The target is a MoaD/ThiS family protein from Actinomycetes.

Target sequence: MSKTVLMRYFAGIADTAGISQETVELSPDATVADLANTLSALHGEQFRLNLAVCALISSGRRLQDDDPLLDGAEIDALPPFAGG

Starting antibody Fv, with heavy (HC) and light (LC) chains each numbered sequentially: VH: DVQLQESGPSLVKPSQTLSLTCSVTGDSIEDGVWSWIRKFPGNRLEYMGYVFDDKYKYYNPSLKSRISITRDTSKNQYYLDLNSVTTEDTATYYCANYDLDYWGQGTLVTVSA VL: DIVLTQSPATLSVTPGNSVSLSCRASQSVSKALHWYQQKSHESPRLLIKFASELESGIPSRFSGSGSGTDFTLSINSVETEDFGMYFCQQDQKEPFTFGGGTKLEIK

In silico complex, binder last:
């Protein structure tokens, strides 16, 4: 069995991804790091570099690389603040 | 249970800075993303922005460079500063979490000469 | 900015009857449309997230449907505690925006 998450992209990371959201299928024991690797493989090197500086937010909290992913989680990729 | 409570002045004069504090209890703010929202007379709601830290934050472009949202994890508080206020900034101000499922009680701020 | 238009502005209903409230977005928000209730002198209360997911603790007489631009909040067998303001809110695209609200009042 697998799990799915909904990725949502904001601002410049959406531009690099070429979409504003996507559903991603992962193994049942996937971590946040596994998700980042899967997304990087789907979207390429520029996306990987841009994603690496994003915060990944789920349920209002920043995720860490070794955190497990809940099936059906909604995850927001927030790029750093560009300043005013 | 997470609880949020706004505090600050209820009356601010035009051209001054409106400064509000949100005190959070029941959880640490350190790993969370926290929002400010306001409700104008006439029931119009406006999302003002959020903060995680100095690096990850967002301000509604409608507020231009007048807004600043900051935090102090040692006090478990986050803050709203709105510069150069006018009477059009009269509103009830709410703090809330990123997902907008926990809200403070709201505080009415009147901007009047 | 994504404009959310709620209709009707006011809805009068006799308790026990069912109602539907509309929220229309000026461009697609996919499923990122959430419904709030706000009674006088209270903060907004989340009812429905992601168009159709009932928030924990909300009575099952509330339900939501829709995707893209057209969304509906339904209340089966309205109770007296349900009267108040209802707002839709989108977080698909920044700035996040709210609808203008529907007032639900006793007929």

All structures here are computer models, and every effect on binding is predicted from their interfaces rather than measured.

The first candidate combines HC S28P with LC E53Q. HC S28 makes a backbone hydrogen bond to target R61, and LC E53 lies near the like-charged target E74. The result is a large predicted loss, and the complex cannot be modelled reliably. Proline restricts the backbone and lacks an amide hydrogen, so it may distort CDR-H1, though its effect is not separated from that of the glutamine.

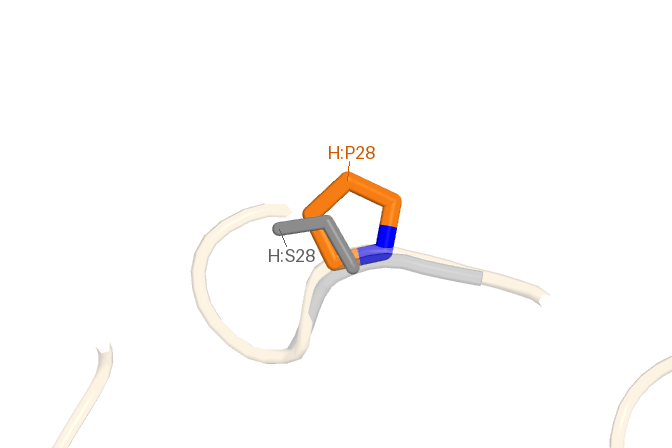
HC S28P laid onto the earlier pose, with the old side chain gray and the new one orange; target residues, blue in other close-ups, are too distant to draw. Here and below, any dashes link polar atoms that lie close in one sampled model; the text goes by what most predictions agree on, which may be fewer bonds.

HC K55V/Y98R replaces a lysine that rests on target P80 and pairs backbones with F81, and a tyrosine that lies against target I57, G60 and D76 and hydrogen-bonds to D76. Computed binding goes down sharply. The antibody docks differently, with HC V55 holding no stable contact. HC R98 bonds to the backbone of target S59 and meets G60 and R61, where the neighbouring positive charges are probably unfavorable.

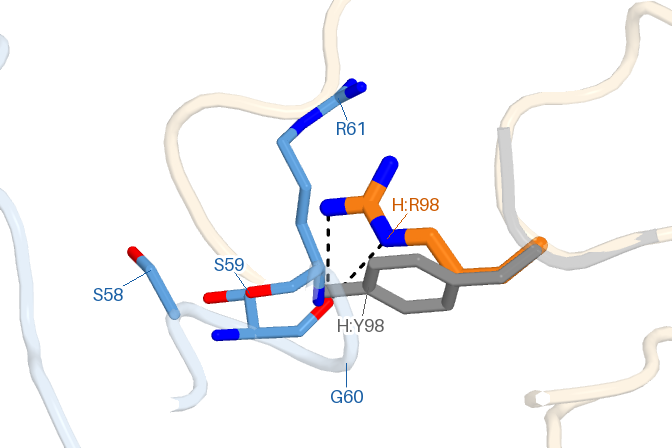
HC Y98R near target S58, S59, G60 and R61, with the old binder laid onto the new pose.

HC Y50R/Y56H changes two CDR-H2 tyrosines. HC Y50 leans on target L78, while HC Y56 hydrogen-bonds to the backbone of target V53 and nestles among V53, C54, A55, R62, P79 and P80. This candidate is a poorer predicted binder. HC R50 still reaches L78, and HC H56 keeps the hydrogen bond but packs only against A55 and P80. HC K55 and D99 lose contacts too. The smaller ring may underfill this patch, and arginine may suit a leucine neighbour poorly.

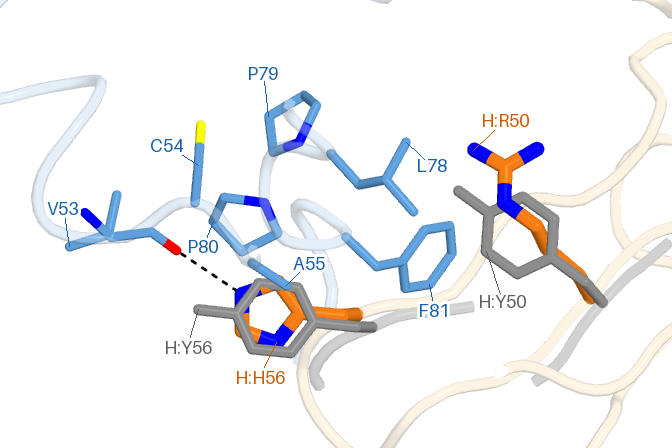
HC Y50R/Y56H with target V53, C54, A55 and L78 to F81.

In HC S28Y/Y56F, the same extensively packed tyrosine changes along with the serine bonded to target R61. Predicted binding is reduced. HC F56 retains most of the packing but, lacking a hydroxyl, loses its hold on target V53. HC Y28 finds no lasting partner, and the backbone bond between HC D31 and target R62 disappears. The lost polar contacts in either loop could account for the decline.

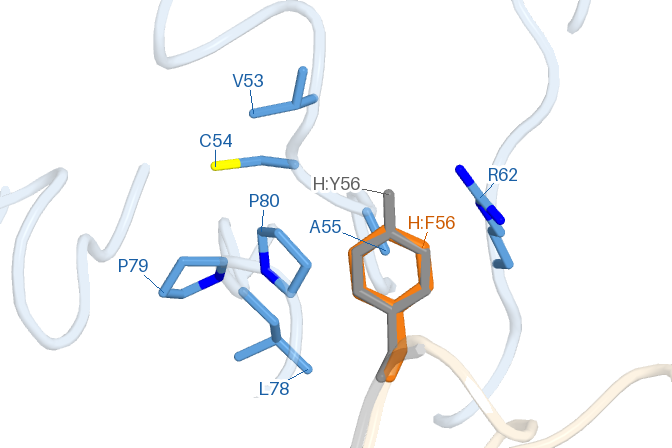
HC Y56F among target V53, C54, A55, R62 and L78 to P80.

HC D31E/Y98E alters the aspartate whose backbone pairs with target R62 and the tyrosine bonded to target D76. The candidate is expected to be a much weaker binder. No dependable binding arrangement emerges. A plausible cause is that glutamate at HC 98 removes the aromatic surface and brings a negative charge toward D76.

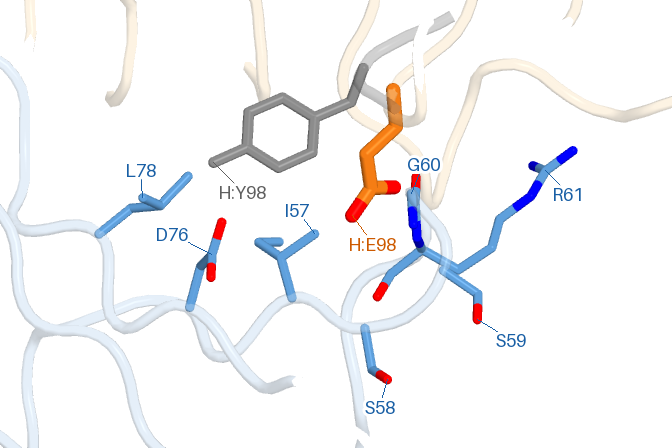
HC Y98E laid onto the earlier pose, beside target I57 to R61, D76 and L78.

Next, HC G32L/F52R replaces a glycine that grazes target G60 and R61 and a phenylalanine lying against target R62. Computed binding falls steeply, and the antibody's placement becomes uncertain. Leucine may be too bulky for the space at HC 32, and arginine at HC 52 would be likely to repel R62.

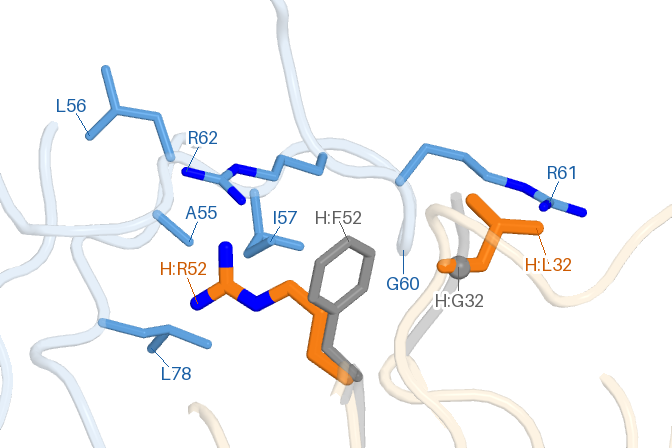
HC G32L/F52R laid onto the earlier pose, with target A55 to I57, G60 to R62 and L78.

HC K55Y is paired with LC S30T. The lysine contacts target P80 and F81, and the serine hydrogen-bonds to target Q21. Predicted binding is essentially unchanged, so the starting design remains the running best. Both new residues preserve the old contacts, and LC T30 adds packing against Q21. HC 55 probably accepts tyrosine because its bond to F81 uses the backbone and the ring can still cover P80.

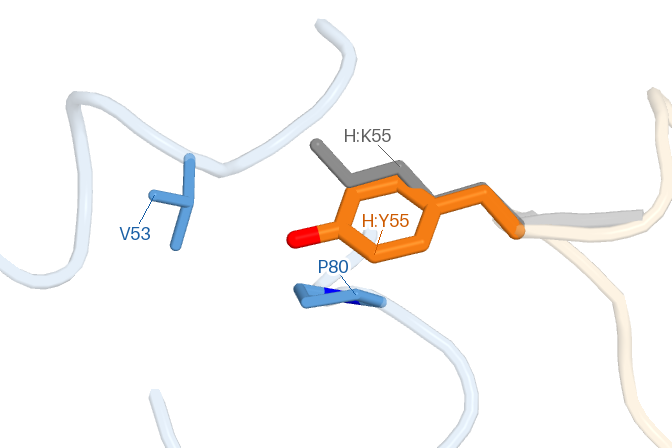
HC K55Y beside target V53 and P80.

LC S30D/A32S changes that same serine, bonded to target Q21, and a CDR-L1 alanine that only brushes target R8. This brings a predicted gain, and both changes enter the running best. LC S32 now hydrogen-bonds to R8, and LC F50 also settles against that arginine, while LC D30 packs against Q21 without the former hydrogen bond. Fuller engagement of R8 is the likely benefit, although neither change is tested alone.

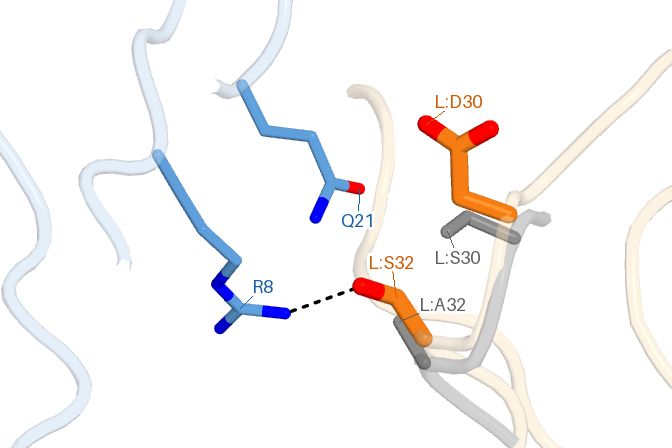
LC S30D/A32S with target R8 and Q21.

On this background, HC D31Y and LC F50E replace the backbone partner of target R62 and the ring that covers target R8 and E74. The candidate is a far poorer predicted binder. HC Y31 merely skims target G60, LC E50 has no stable contact, and HC S28 and D99 let go of the target's S59 to R61 stretch. Exchanging a ring for an acid near E74 is probably costly, as is the loosened heavy-chain grip.

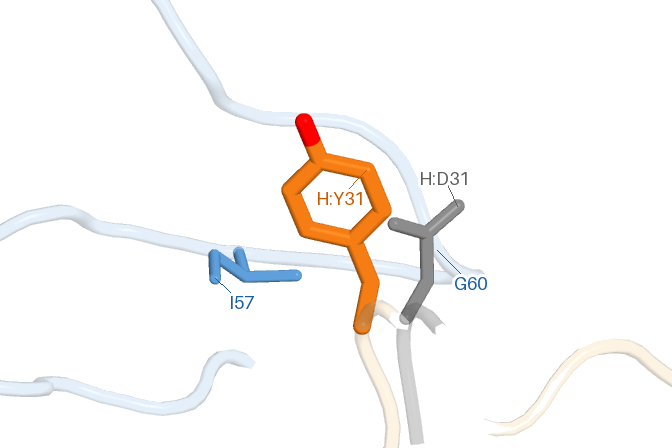
HC D31Y near target I57 and G60, with the old binder laid onto the new pose.

LC E53T/Q92A removes the glutamate near target E74 and a glutamine that, in the running best, makes only glancing contact with target F10, S20 and Q21. Computed binding goes up, and both changes are carried forward. LC T53 has no persistent target contact and LC A92 just reaches F10, so new contacts do not explain the gain. Relief of repulsion with E74 may contribute. If so, the proline that accompanies LC E53Q in the first candidate may mask a similar benefit.

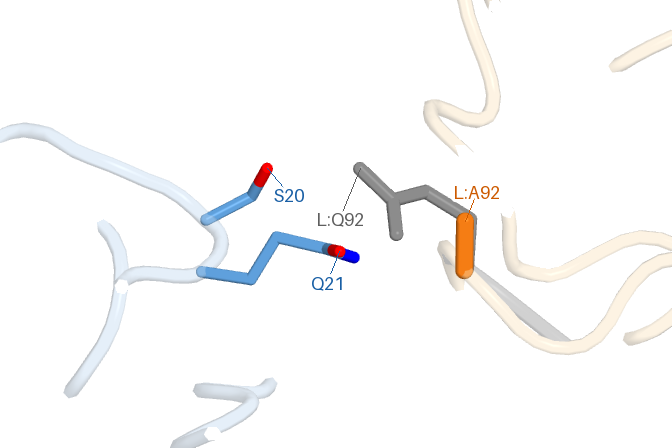
LC Q92A beside target S20 and Q21.

HC G32A/F52L returns to the glycine bordering target G60 and R61 and the phenylalanine on target R62. Predicted binding is improved, and this candidate becomes the running best. HC A32 packs against R61, whereas HC L52 sits only lightly on target A55, I57 and R62, and HC D99 loses its bond to the backbone of target G60. A methyl group may fill a gap too tight for the earlier leucine at HC 32, though the change at HC 52 could share the credit.

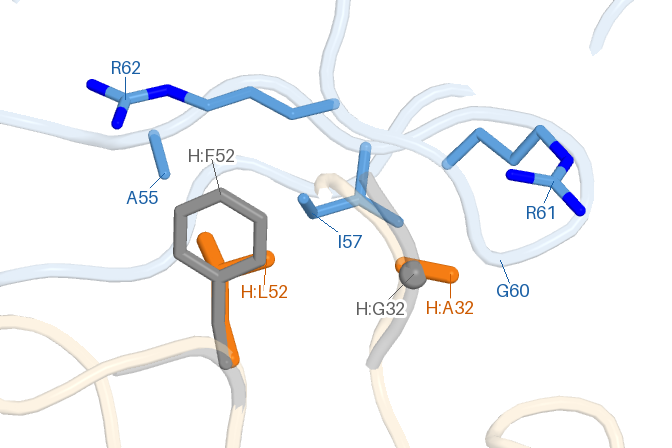
HC G32A/F52L with target A55, I57, G60, R61 and R62.

HC L52R/D99T exchanges that lightly engaged leucine and the CDR-H3 aspartate resting on target S59. The outcome is a predicted loss. HC T99 keeps the S59 contact, and HC R52 presses against the like-charged target R62. HC D31 gains a salt bridge to R62, but HC Y56 loses its packing on target V53. Both candidates with arginine at HC 52 fare poorly, which is consistent with charge repulsion.

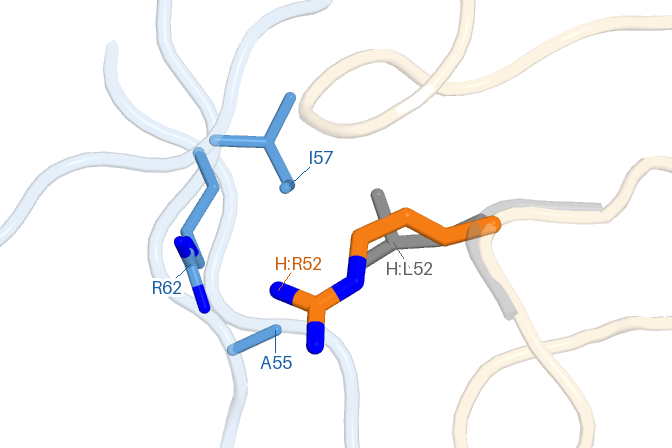
HC L52R near target A55, I57 and R62.

With HC D31L/Y98G, the changes fall on the backbone partner of target R62 and the tyrosine spanning target I57, G60 and D76. This is expected to be a weaker binder. HC L31 preserves the backbone bond, but HC G98 no longer holds the target. New contacts elsewhere, including a salt bridge from HC D53 to R62, apparently fail to make up for the missing ring.

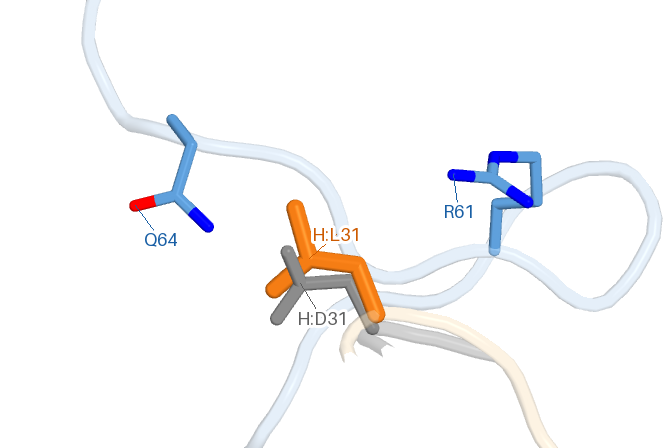
HC D31L beside target R61 and Q64.

HC Y50S/Y98W replaces the tyrosine on target L78 and the one on target I57, G60 and D76. Computed binding goes down. HC S50 is out of steady contact, while HC W98 keeps G60 and the hydrogen bond to D76 but trades I57 for L78. Since tryptophan reproduces much of the tyrosine's role, the loss may come from the shortened side chain at HC 50, though losing I57 could matter too.

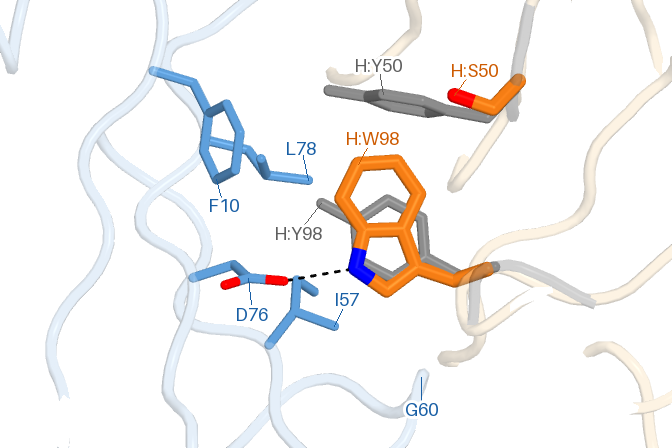
HC Y50S/Y98W with target F10, I57, G60, D76 and L78.

Another candidate joins HC D53G to LC S32F. The aspartate is marginally in touch with target R62, and the serine by now hydrogen-bonds to both target R8 and Q21. Predicted binding is greatly reduced, with no trustworthy model of the complex. Phenylalanine cannot make the serine's side-chain bonds and probably crowds R8, while glycine may make CDR-H2 too flexible.

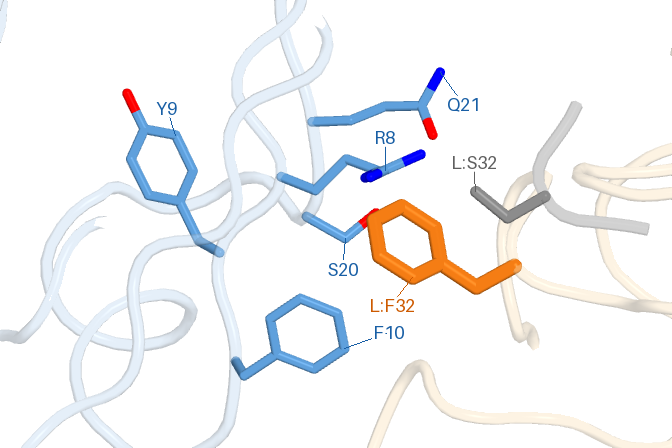
LC S32F with target R8, Y9, F10, S20 and Q21.

HC Y59H and LC E94L change residues that lie against target F81 and F10, respectively. Computed binding stays about level, and the running best is retained. Each replacement keeps its phenylalanine partner, and HC Y98 adds a contact with target L78. These two positions seem to need packing surface more than a particular chemistry, although opposing effects could cancel.

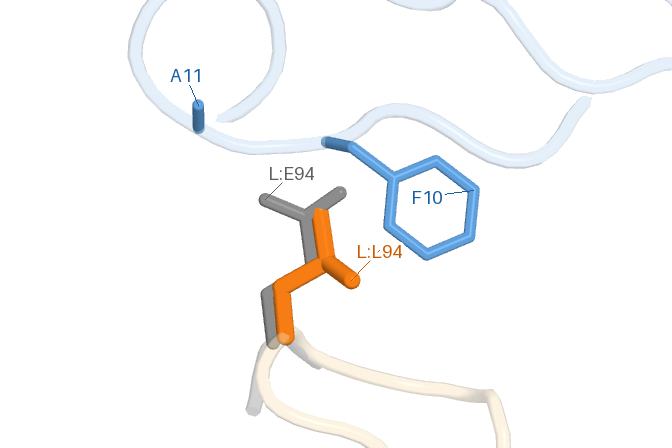
LC E94L beside target F10 and A11.

The best design overall carries HC G32A/F52L and LC S30D/A32S/E53T/Q92A. It is a far better predicted binder than the start, and its interface is modelled with confidence.

Final sequence: VH: DVQLQESGPSLVKPSQTLSLTCSVTGDSIEDAVWSWIRKFPGNRLEYMGYVLDDKYKYYNPSLKSRISITRDTSKNQYYLDLNSVTTEDTATYYCANYDLDYWGQGTLVTVSA VL: DIVLTQSPATLSVTPGNSVSLSCRASQSVDKSLHWYQQKSHESPRLLIKFASTLESGIPSRFSGSGSGTDFTLSINSVETEDFGMYFCQQDAKEPFTFGGGTKLEIK

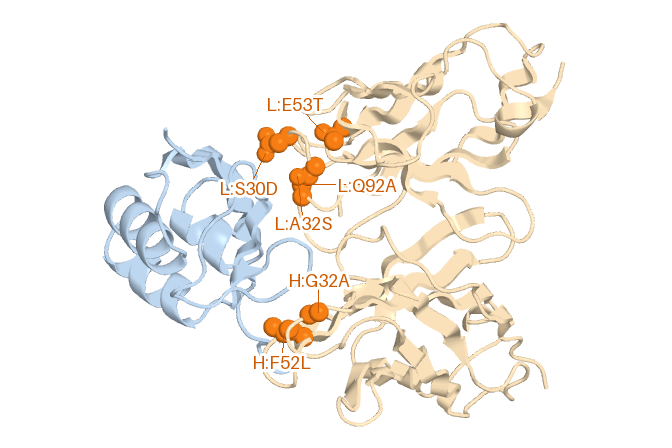
The whole final complex, with the target pale blue, the binder pale orange and the side chains that differ from the start as orange spheres.

Against this target, the predictions favor an aromatic core with well-placed hydrogen bonds, though the paired changes make each position's role an inference. Tyrosine suits HC 56 on the target patch around V53 and P80, HC 98 across target I57, G60 and D76, and HC 50 on target L78. Backbone bonds from HC 31, 33 and 55 and the salt bridge from HC D27 to target R61 support this core, with a small alanine at HC 32 and an uncharged, hydrophobic residue at HC 52.

On the light chain, the favored arrangement surrounds target R8 with a small hydrogen-bonding LC S32, an aromatic LC F50 and an acidic LC D91. LC D30 meets target S20 and Q21, LC 94 and F96 cover target F10, and small neutral residues suit LC 53 and 92. HC 55, HC 59 and LC 94 appear to allow replacements that preserve their packing. The predictions argue against stripping the central rings, putting proline at HC 28, adding bulk at position 32 of either chain, and placing positive charge beside target R61 and R62 or negative charge beside target E74 and D76.